Engineer: The target is a DUF4143 domain-containing protein from Thiothrix.

Target sequence: MIAYTDLLVDLLLVRRLQPFHLNIGKRLVKTPLLYIRDSGLLHALLTLPTWDALITHPIAGASWEGFVIENLLAILPDEVIPYFYRTSGGAEMDLVLLYPDQTKLAIEIKRNPRPKLSKGFYSSQADLQARHSYVVTPEEITFPLNEQTTQIGLYGLMETLKTRLLIAD

Starting nanobody, numbered sequentially along the chain: QVQLQESGGGLVEAGGSLRLSCLGSGLTFSKYGMGWFRQAPGKEREFVASISNNGSRTNYADSVKGRFTISRDNAKNTVYLQMSSLKPEDTAVYYCAGVDYYPNTVWGQGTQVTVSS

Backbone model:
Amino acid sequence: MIAYTDLLVDLLLVRRLQPFHLNIGKRLVKTPLLYIRDSGLLHALLTLPTWDALITHPIAGASWEGFVIENLLAILPDEVIPYFYRTSGGAEMDLVLLYPDQTKLAIEIKRNPRPKLSKGFYSSQADLQARHSYVVTPEEITFPLNEQTTQIGLYGLMETLKTRLLIAD
Amino acid sequence: QVQLQESGGGLVEAGGSLRLSCLGSGLTFSKYGMGWFRQAPGKEREFVASISNNGSRTNYADSVKGRFTISRDNAKNTVYLQMSSLKPEDTAVYYCAGVDYYPNTVWGQGTQVTVSS
Repeated sequence: MIAYTDLLVDLLLVRRLQPFHLNIGKRLVKTPLLYIRDSGLLHALLTLPTWDALITHPIAGASWEGFVIENLLAILPDEVIPYFYRTSGGAEMDLVLLYPDQTKLAIEIKRNPRPKLSKGFYSSQADLQARHSYVVTPEEITFPLNEQTTQIGLYGLMETLKTRLLIAD
Repeated sequence: QVQLQESGGGLVEAGGSLRLSCLGSGLTFSKYGMGWFRQAPGKEREFVASISNNGSRTNYADSVKGRFTISRDNAKNTVYLQMSSLKPEDTAVYYCAGVDYYPNTVWGQGTQVTVSS
């Protein structure tokens, strides 16, 4: 199992995402998460012929998360390190971006265009103390959900992250 | 340079109405979601309402639902907060904010709303 997984990572077909560690006395989930790096490859492996078939398929949620993560990481410099955050007590955040200056951005990935944010999301937001949190949805709209949280589409977030890089230069 | 300027605050009787405005400059206004926040004396700043960049979606704090309406006019680079059925608990400094302005959310200087009983 592990040797097969390592081969897929080596062939650049699968991404391994590491857990983010906070020293706050909470028990962390330490097992890395794995994503298929190419959502077109995922669709081919599932033999799904259309986008509509993908959207309705039971595995589509994982495909969306992987697609979002790969597109975001493609535009970020190597110095920005991606993690996930999860505790045994239920705090969770799909993606945490750690910048060289120790700034954190937190990203929750939702397939539902009208997402409801879980207790685990709010717990992780409090734990992480990220500069800002984004809730990525398939619809390309942007608006604040609260002072620390913005709902945003994937391409809107990619543009936002590119702008942050330019300003930081 | 991105700047936000709030206006329209003042003193109003309970049950009355006010309309706040937020004028943005130095950005393409239609690319950004906008929100209103407020801070009462001795309290943390709290979310009031938000509107998506194209105006298709809005969100409200439970305490203001049914009484406040957020809207935007992207041609005028302006976001509005129509406040009605005002209560003394609505007394606060109201701030306009635009999202996605790194390194910080862009805030206006605020406009005071005082609701007398």

Analyst: All structures and effects on binding here are computed, not measured.

Engineer: Binder Arg57, in CDR2, packs against target Arg114, Ile141 and Phe143, hydrogen-bonds to the Pro113 backbone and forms a salt bridge with Glu139. I'm tempted to drop p.Arg57Tyr from the panel. Would that mean missing a better binder?

Analyst: No, drop it; predicted binding declines. The variant has no reliable pose, so any explanation is tentative, but tyrosine may fit less well than a long, flexible side chain.

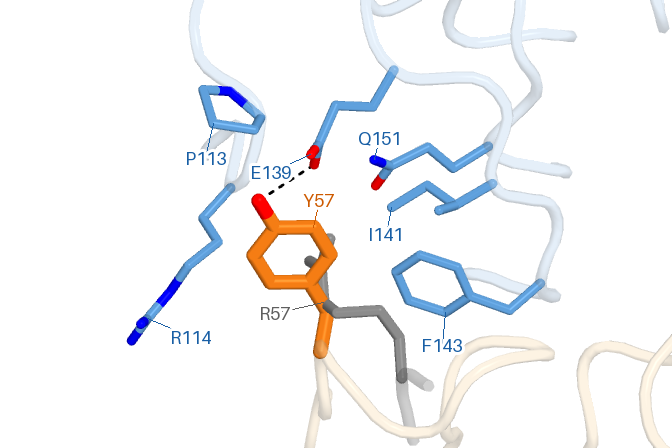
Binder p.Arg57Tyr near target Pro113, Arg114, Glu139 and Phe143, with the old side chain gray, the new one orange and target residues blue. In every panel, a dashed line is a polar contact in that particular model; the text goes by what most predictions agree on, which may be fewer bonds.

Engineer: How would binding shift if that same arginine took on p.Arg57Trp?

Analyst: It would likely weaken, again without a trustworthy pose. Both rings may be awkward beside these target loops, so the starting design remains the current lead.

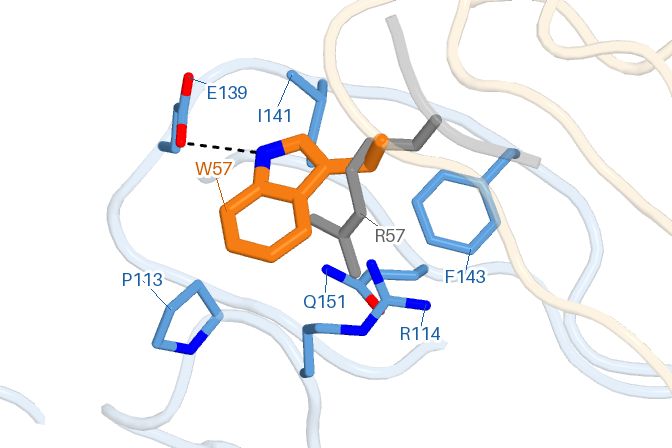
Binder p.Arg57Trp near target Pro113, Arg114, Glu139 and Phe143.

Engineer: Binder Gly35, in CDR1, only grazes target Pro144. Predict the consequence of p.Gly35Arg for target engagement.

Analyst: Probably weaker engagement. No convincing pose emerges, perhaps because a large, charged side chain cannot fit where glycine leaves room for the target.

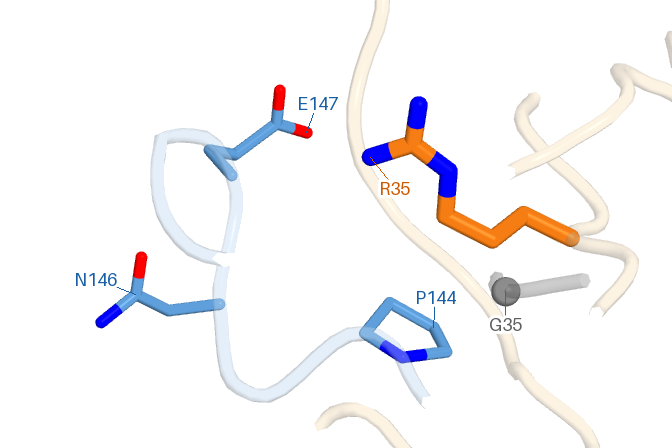
Binder p.Gly35Arg near target Pro144, Asn146 and Glu147.

Engineer: In CDR3, binder Val99 rests against target Pro144 and Thr150. Does p.Val99Ala help or hurt?

Analyst: It is predicted to help, and becomes the current lead. Alanine packs against target Phe143 and Pro144. Binder Asn59 gains a hydrogen bond to the target's Leu145 backbone, while binder Arg45 loses its salt bridge with Glu147. The smaller side chain may let the target strand settle closer.

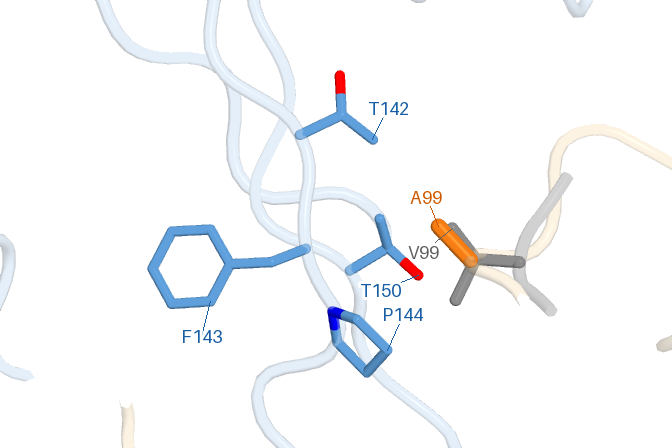
Binder p.Val99Ala near target Thr142, Phe143, Pro144 and Thr150.

Engineer: Binder Pro103, also in CDR3, leans on target Arg164. Would I miss a better binder by dropping p.Pro103Val?

Analyst: No, it is expected to bind about the same, so the current lead stays. Valine keeps the Arg164 contact, suggesting that either small nonpolar residue serves. Binder Ala99 trades target Pro144 for packing on Thr142 and a backbone hydrogen bond to Thr150.

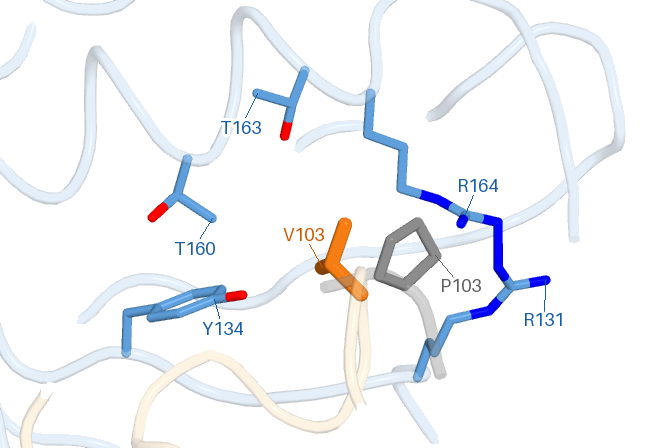
Binder p.Pro103Val near target Arg131, Thr160 and Arg164.

Engineer: Binder Met34, in CDR1, has just a glancing contact with target Pro144. How would binding shift with p.Met34Phe?

Analyst: It would probably strengthen, and this variant becomes the current lead. Phenylalanine is equally marginal at Pro144, so the contacts don't explain the gain. This position usually faces into a nanobody's core, where a ring might steady the loops.

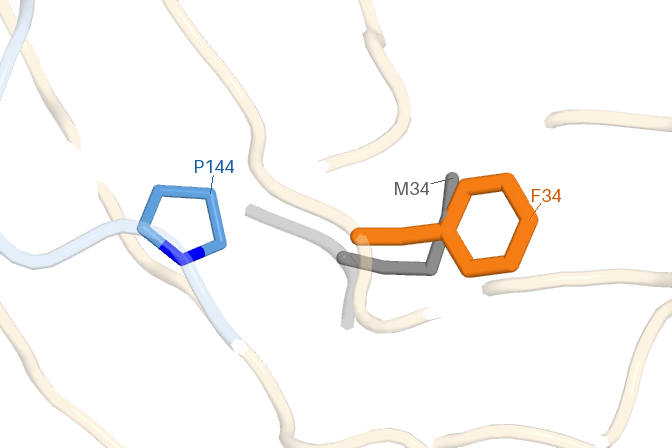
Binder p.Met34Phe near target Pro144.

Engineer: Neither Asp100 nor Thr105 in the binder's CDR3 has a lasting target contact. What do you predict for engagement with p.Asp100Pro/p.Thr105Phe?

Analyst: Probably much stronger engagement, and both substitutions join the current lead. Pro100 packs against target Thr142, Ile152 and Thr160, and Phe105 against His132, Pro144 and Glu147. Binder Phe37 gains packing on target Pro144 and Asn146, binder Pro103 moves from Arg164 to Arg131, and binder Asn59 loses its hold on Phe143 and Leu145. Replacing idle polar side chains with rings plausibly buries more surface, though this variant cannot divide the credit.

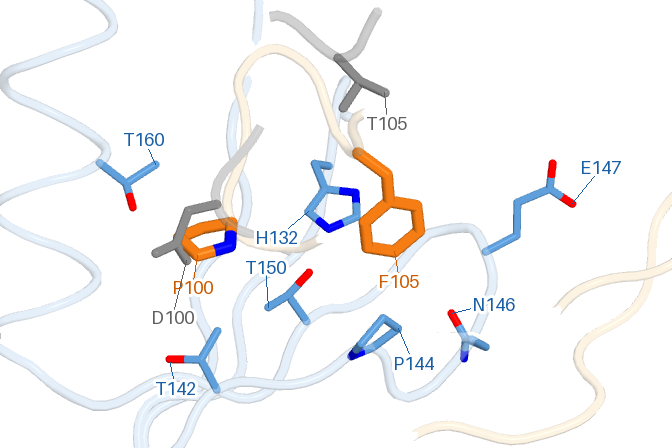
Binder p.Asp100Pro/p.Thr105Phe near target His132, Thr142, Pro144, Glu147 and Thr160.

Engineer: Binder Tyr102, in CDR3, both hydrogen-bonds to target Arg164 and lies against it. Does p.Tyr102Gln help or hurt?

Analyst: Neither, by prediction, and the current lead is unchanged. Glutamine merely brushes target Thr160, Thr163 and Leu165 through Ile167. The tyrosine's grip on Arg164 therefore seems dispensable.

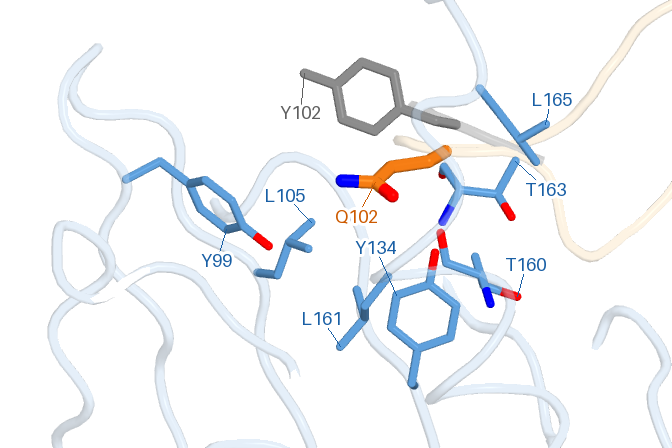
Binder p.Tyr102Gln near target Thr160, Thr163 and Leu165.

Engineer: In CDR2, binder Ser50 packs against target Phe143 and Pro144 and hydrogen-bonds to the latter's backbone, while binder Asn54 skims Ile141. If I leave out p.Ser50Arg/p.Asn54Phe, do I miss a better binder?

Analyst: No, leave it out; predicted binding falls steeply, with no dependable pose. Arginine may overcrowd the space where serine meets the target backbone, but the phenylalanine could also be responsible.

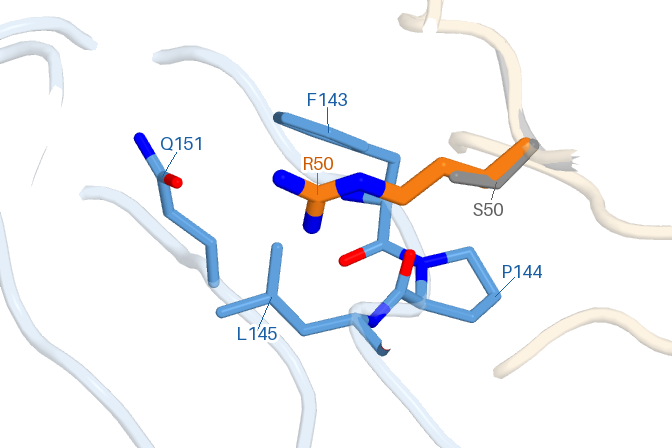
Binder p.Ser50Arg, overlaid on the earlier design's pose, near target Phe143, Pro144 and Leu145.

Engineer: Binder Pro100 sits against target Thr142, Ile152 and Thr160. How would binding respond to p.Pro100Asn?

Analyst: It would likely weaken, so proline stays. Asparagine only grazes target Thr142, Thr150 and Ile152. Binder Tyr101 picks up Thr160 and binder Ser52 picks up Ile141, but binder Tyr102 loses Arg164 and binder Asn104 loses His132. The loop appears to rearrange without proline's ring.

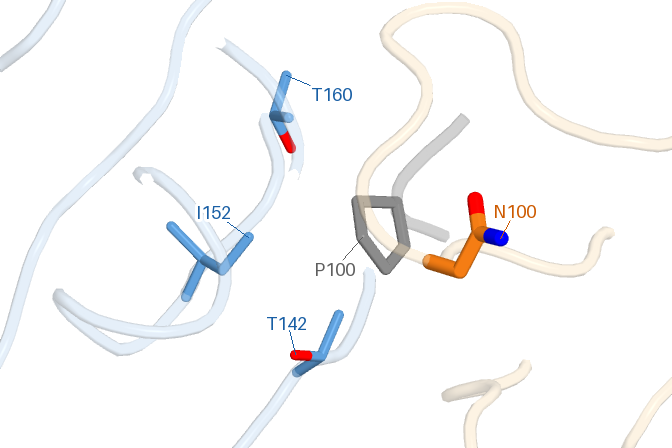
Binder p.Pro100Asn near target Thr142, Ile152 and Thr160.

Engineer: For the same proline, predict the effect of p.Pro100Val on engagement.

Analyst: Probably weaker engagement, leaving the current lead in place. Valine makes no consistent target contact. Binder Gly33 gains a backbone hydrogen bond with Thr142 and binder Ser52 reaches Ile141, but binder Asn53 stops packing on Thr142 and binder Tyr102 again loses Arg164. Since polar and nonpolar replacements both fall short, proline's shape and backbone constraint probably matter more than hydrophobicity alone.

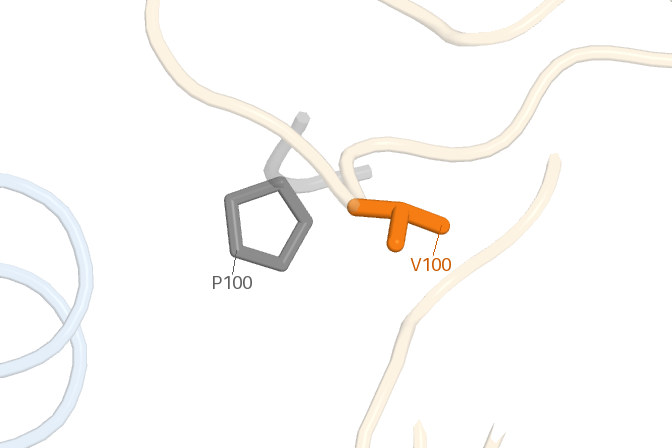
Binder p.Pro100Val, with the old binder overlaid on the new pose and no target residue close enough to draw.

Engineer: Binder Ile51, in CDR2, lightly touches target Thr142 and Phe143, and binder Tyr102 holds Arg164. Does p.Ile51Gly/p.Tyr102Ile help or hurt?

Analyst: It is predicted to hurt badly and isn't carried forward. Gly51 keeps the faint contacts, and Ile102 packs against target Leu165 instead. Binder Lys31 gains a salt bridge with Glu159, while binder Asn104 loses His132. Because glutamine is tolerated at 102, I suspect glycine removes internal support from CDR2, but neither substitution is isolated.

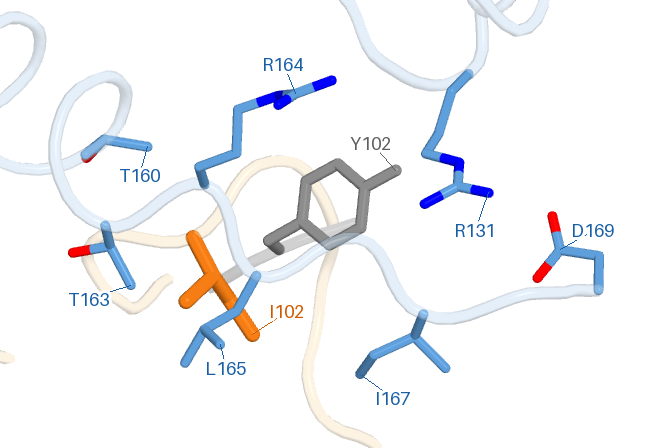
Binder p.Tyr102Ile near target Thr160, Arg164 and Leu165.

Engineer: Binder Arg57 still contacts target Pro113, Arg114, Ile141 and Phe143, and binder Phe105 covers His132, Pro144 and Glu147. Would dropping p.Arg57Tyr/p.Phe105Thr cost me a better binder?

Analyst: No, drop it; modelled binding declines sharply. Tyr57 keeps the packing but lacks the hydrogen bond to Pro113, and Thr105 has no stable target contact. Binder Phe37, Pro100 and Asn104 also let go of target Pro144, Thr160 and His132, respectively. Losing the phenylalanine likely loosens this patch, though Tyr57 alone is unfavorable in the starting design and may share the blame.

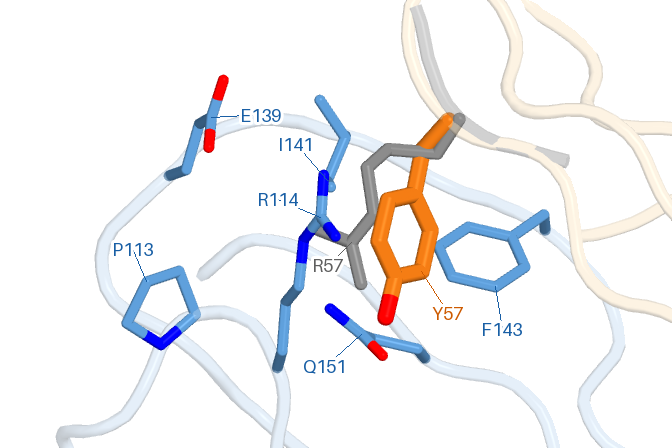
Binder p.Arg57Tyr near target Pro113, Arg114, Ile141 and Phe143.

Engineer: In the current lead, binder Arg57 lies near the like charge of target Arg114, without its original Glu139 salt bridge. How would binding shift with p.Arg57Gln?

Analyst: It would probably not shift, so arginine stays. Glutamine preserves the hydrogen bond to the Pro113 backbone and the packing on Arg114, Ile141 and Phe143. A flexible hydrogen-bond donor seems to matter more here than charge.

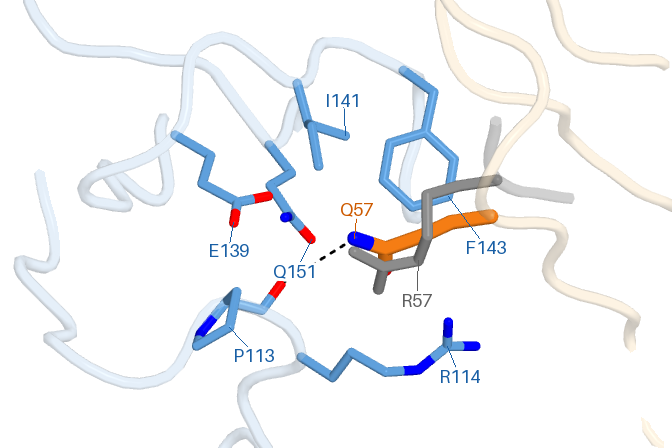
Binder p.Arg57Gln near target Pro113, Arg114, Ile141 and Phe143.

Engineer: Binder Gly33, in CDR1, skims target Thr142 through Pro144, and binder Phe105 packs against His132, Pro144 and Glu147. Predict the consequence of p.Gly33Ile/p.Phe105Ile.

Analyst: Probably far weaker engagement, with no credible pose. Isoleucine might crowd the target strand at 33, fail to replace the flat ring at 105, or both.

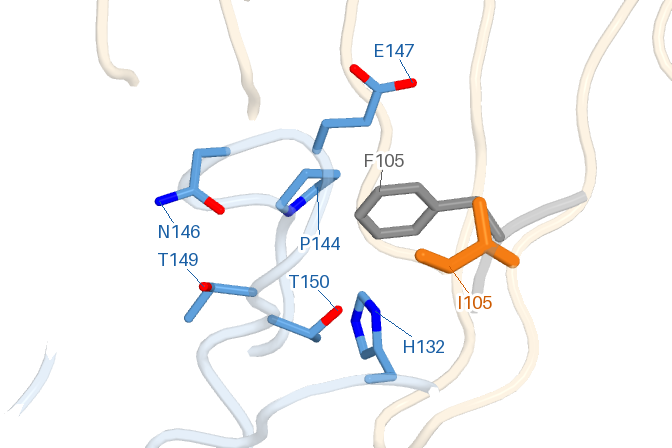
Binder p.Phe105Ile, overlaid on the earlier design's pose, near target His132, Pro144 and Glu147.

Engineer: Which design comes out best overall?

Analyst: The one carrying p.Met34Phe/p.Val99Ala/p.Asp100Pro/p.Thr105Phe, with a confident modelled interface and far better predicted binding than the start.

Final sequence: QVQLQESGGGLVEAGGSLRLSCLGSGLTFSKYGFGWFRQAPGKEREFVASISNNGSRTNYADSVKGRFTISRDNAKNTVYLQMSSLKPEDTAVYYCAGAPYYPNFVWGQGTQVTVSS

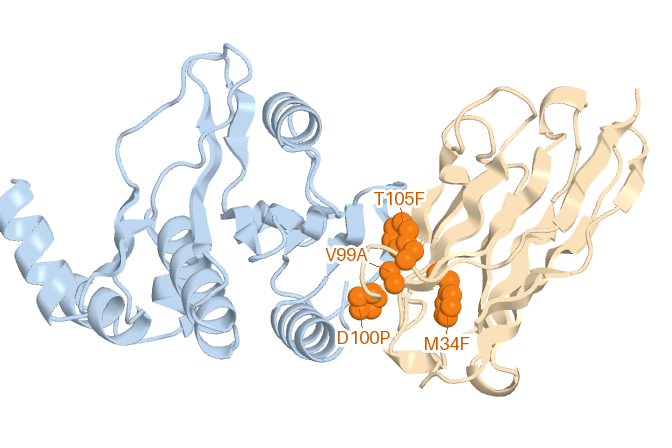
The final complex, with the target pale blue, the binder pale orange and side chains that differ from the start as orange spheres.

Engineer: What does this target want from a binder?

Analyst: The predictions favor close packing along target Ile141 through Glu147. In the binder's framework, Phe37 and Phe47 cover that stretch and Arg45 pairs with Glu147, while Ser50 and Asn53 in CDR2 hydrogen-bond to its backbone. CDR3 does best with a small alanine at 99, proline at 100 and, judging from paired substitutions, an aromatic ring at 105. Phenylalanine is favored at 34, possibly for internal support. Position 57 suits a flexible donor such as arginine or glutamine, and 102 and 103 allow some variation.

The predictions argue against aromatic rings at binder position 57, arginine at 35 and replacing Pro100. With less certainty, since those substitutions come in pairs, they also discourage added bulk at 33, 50 or 54 and glycine at 51.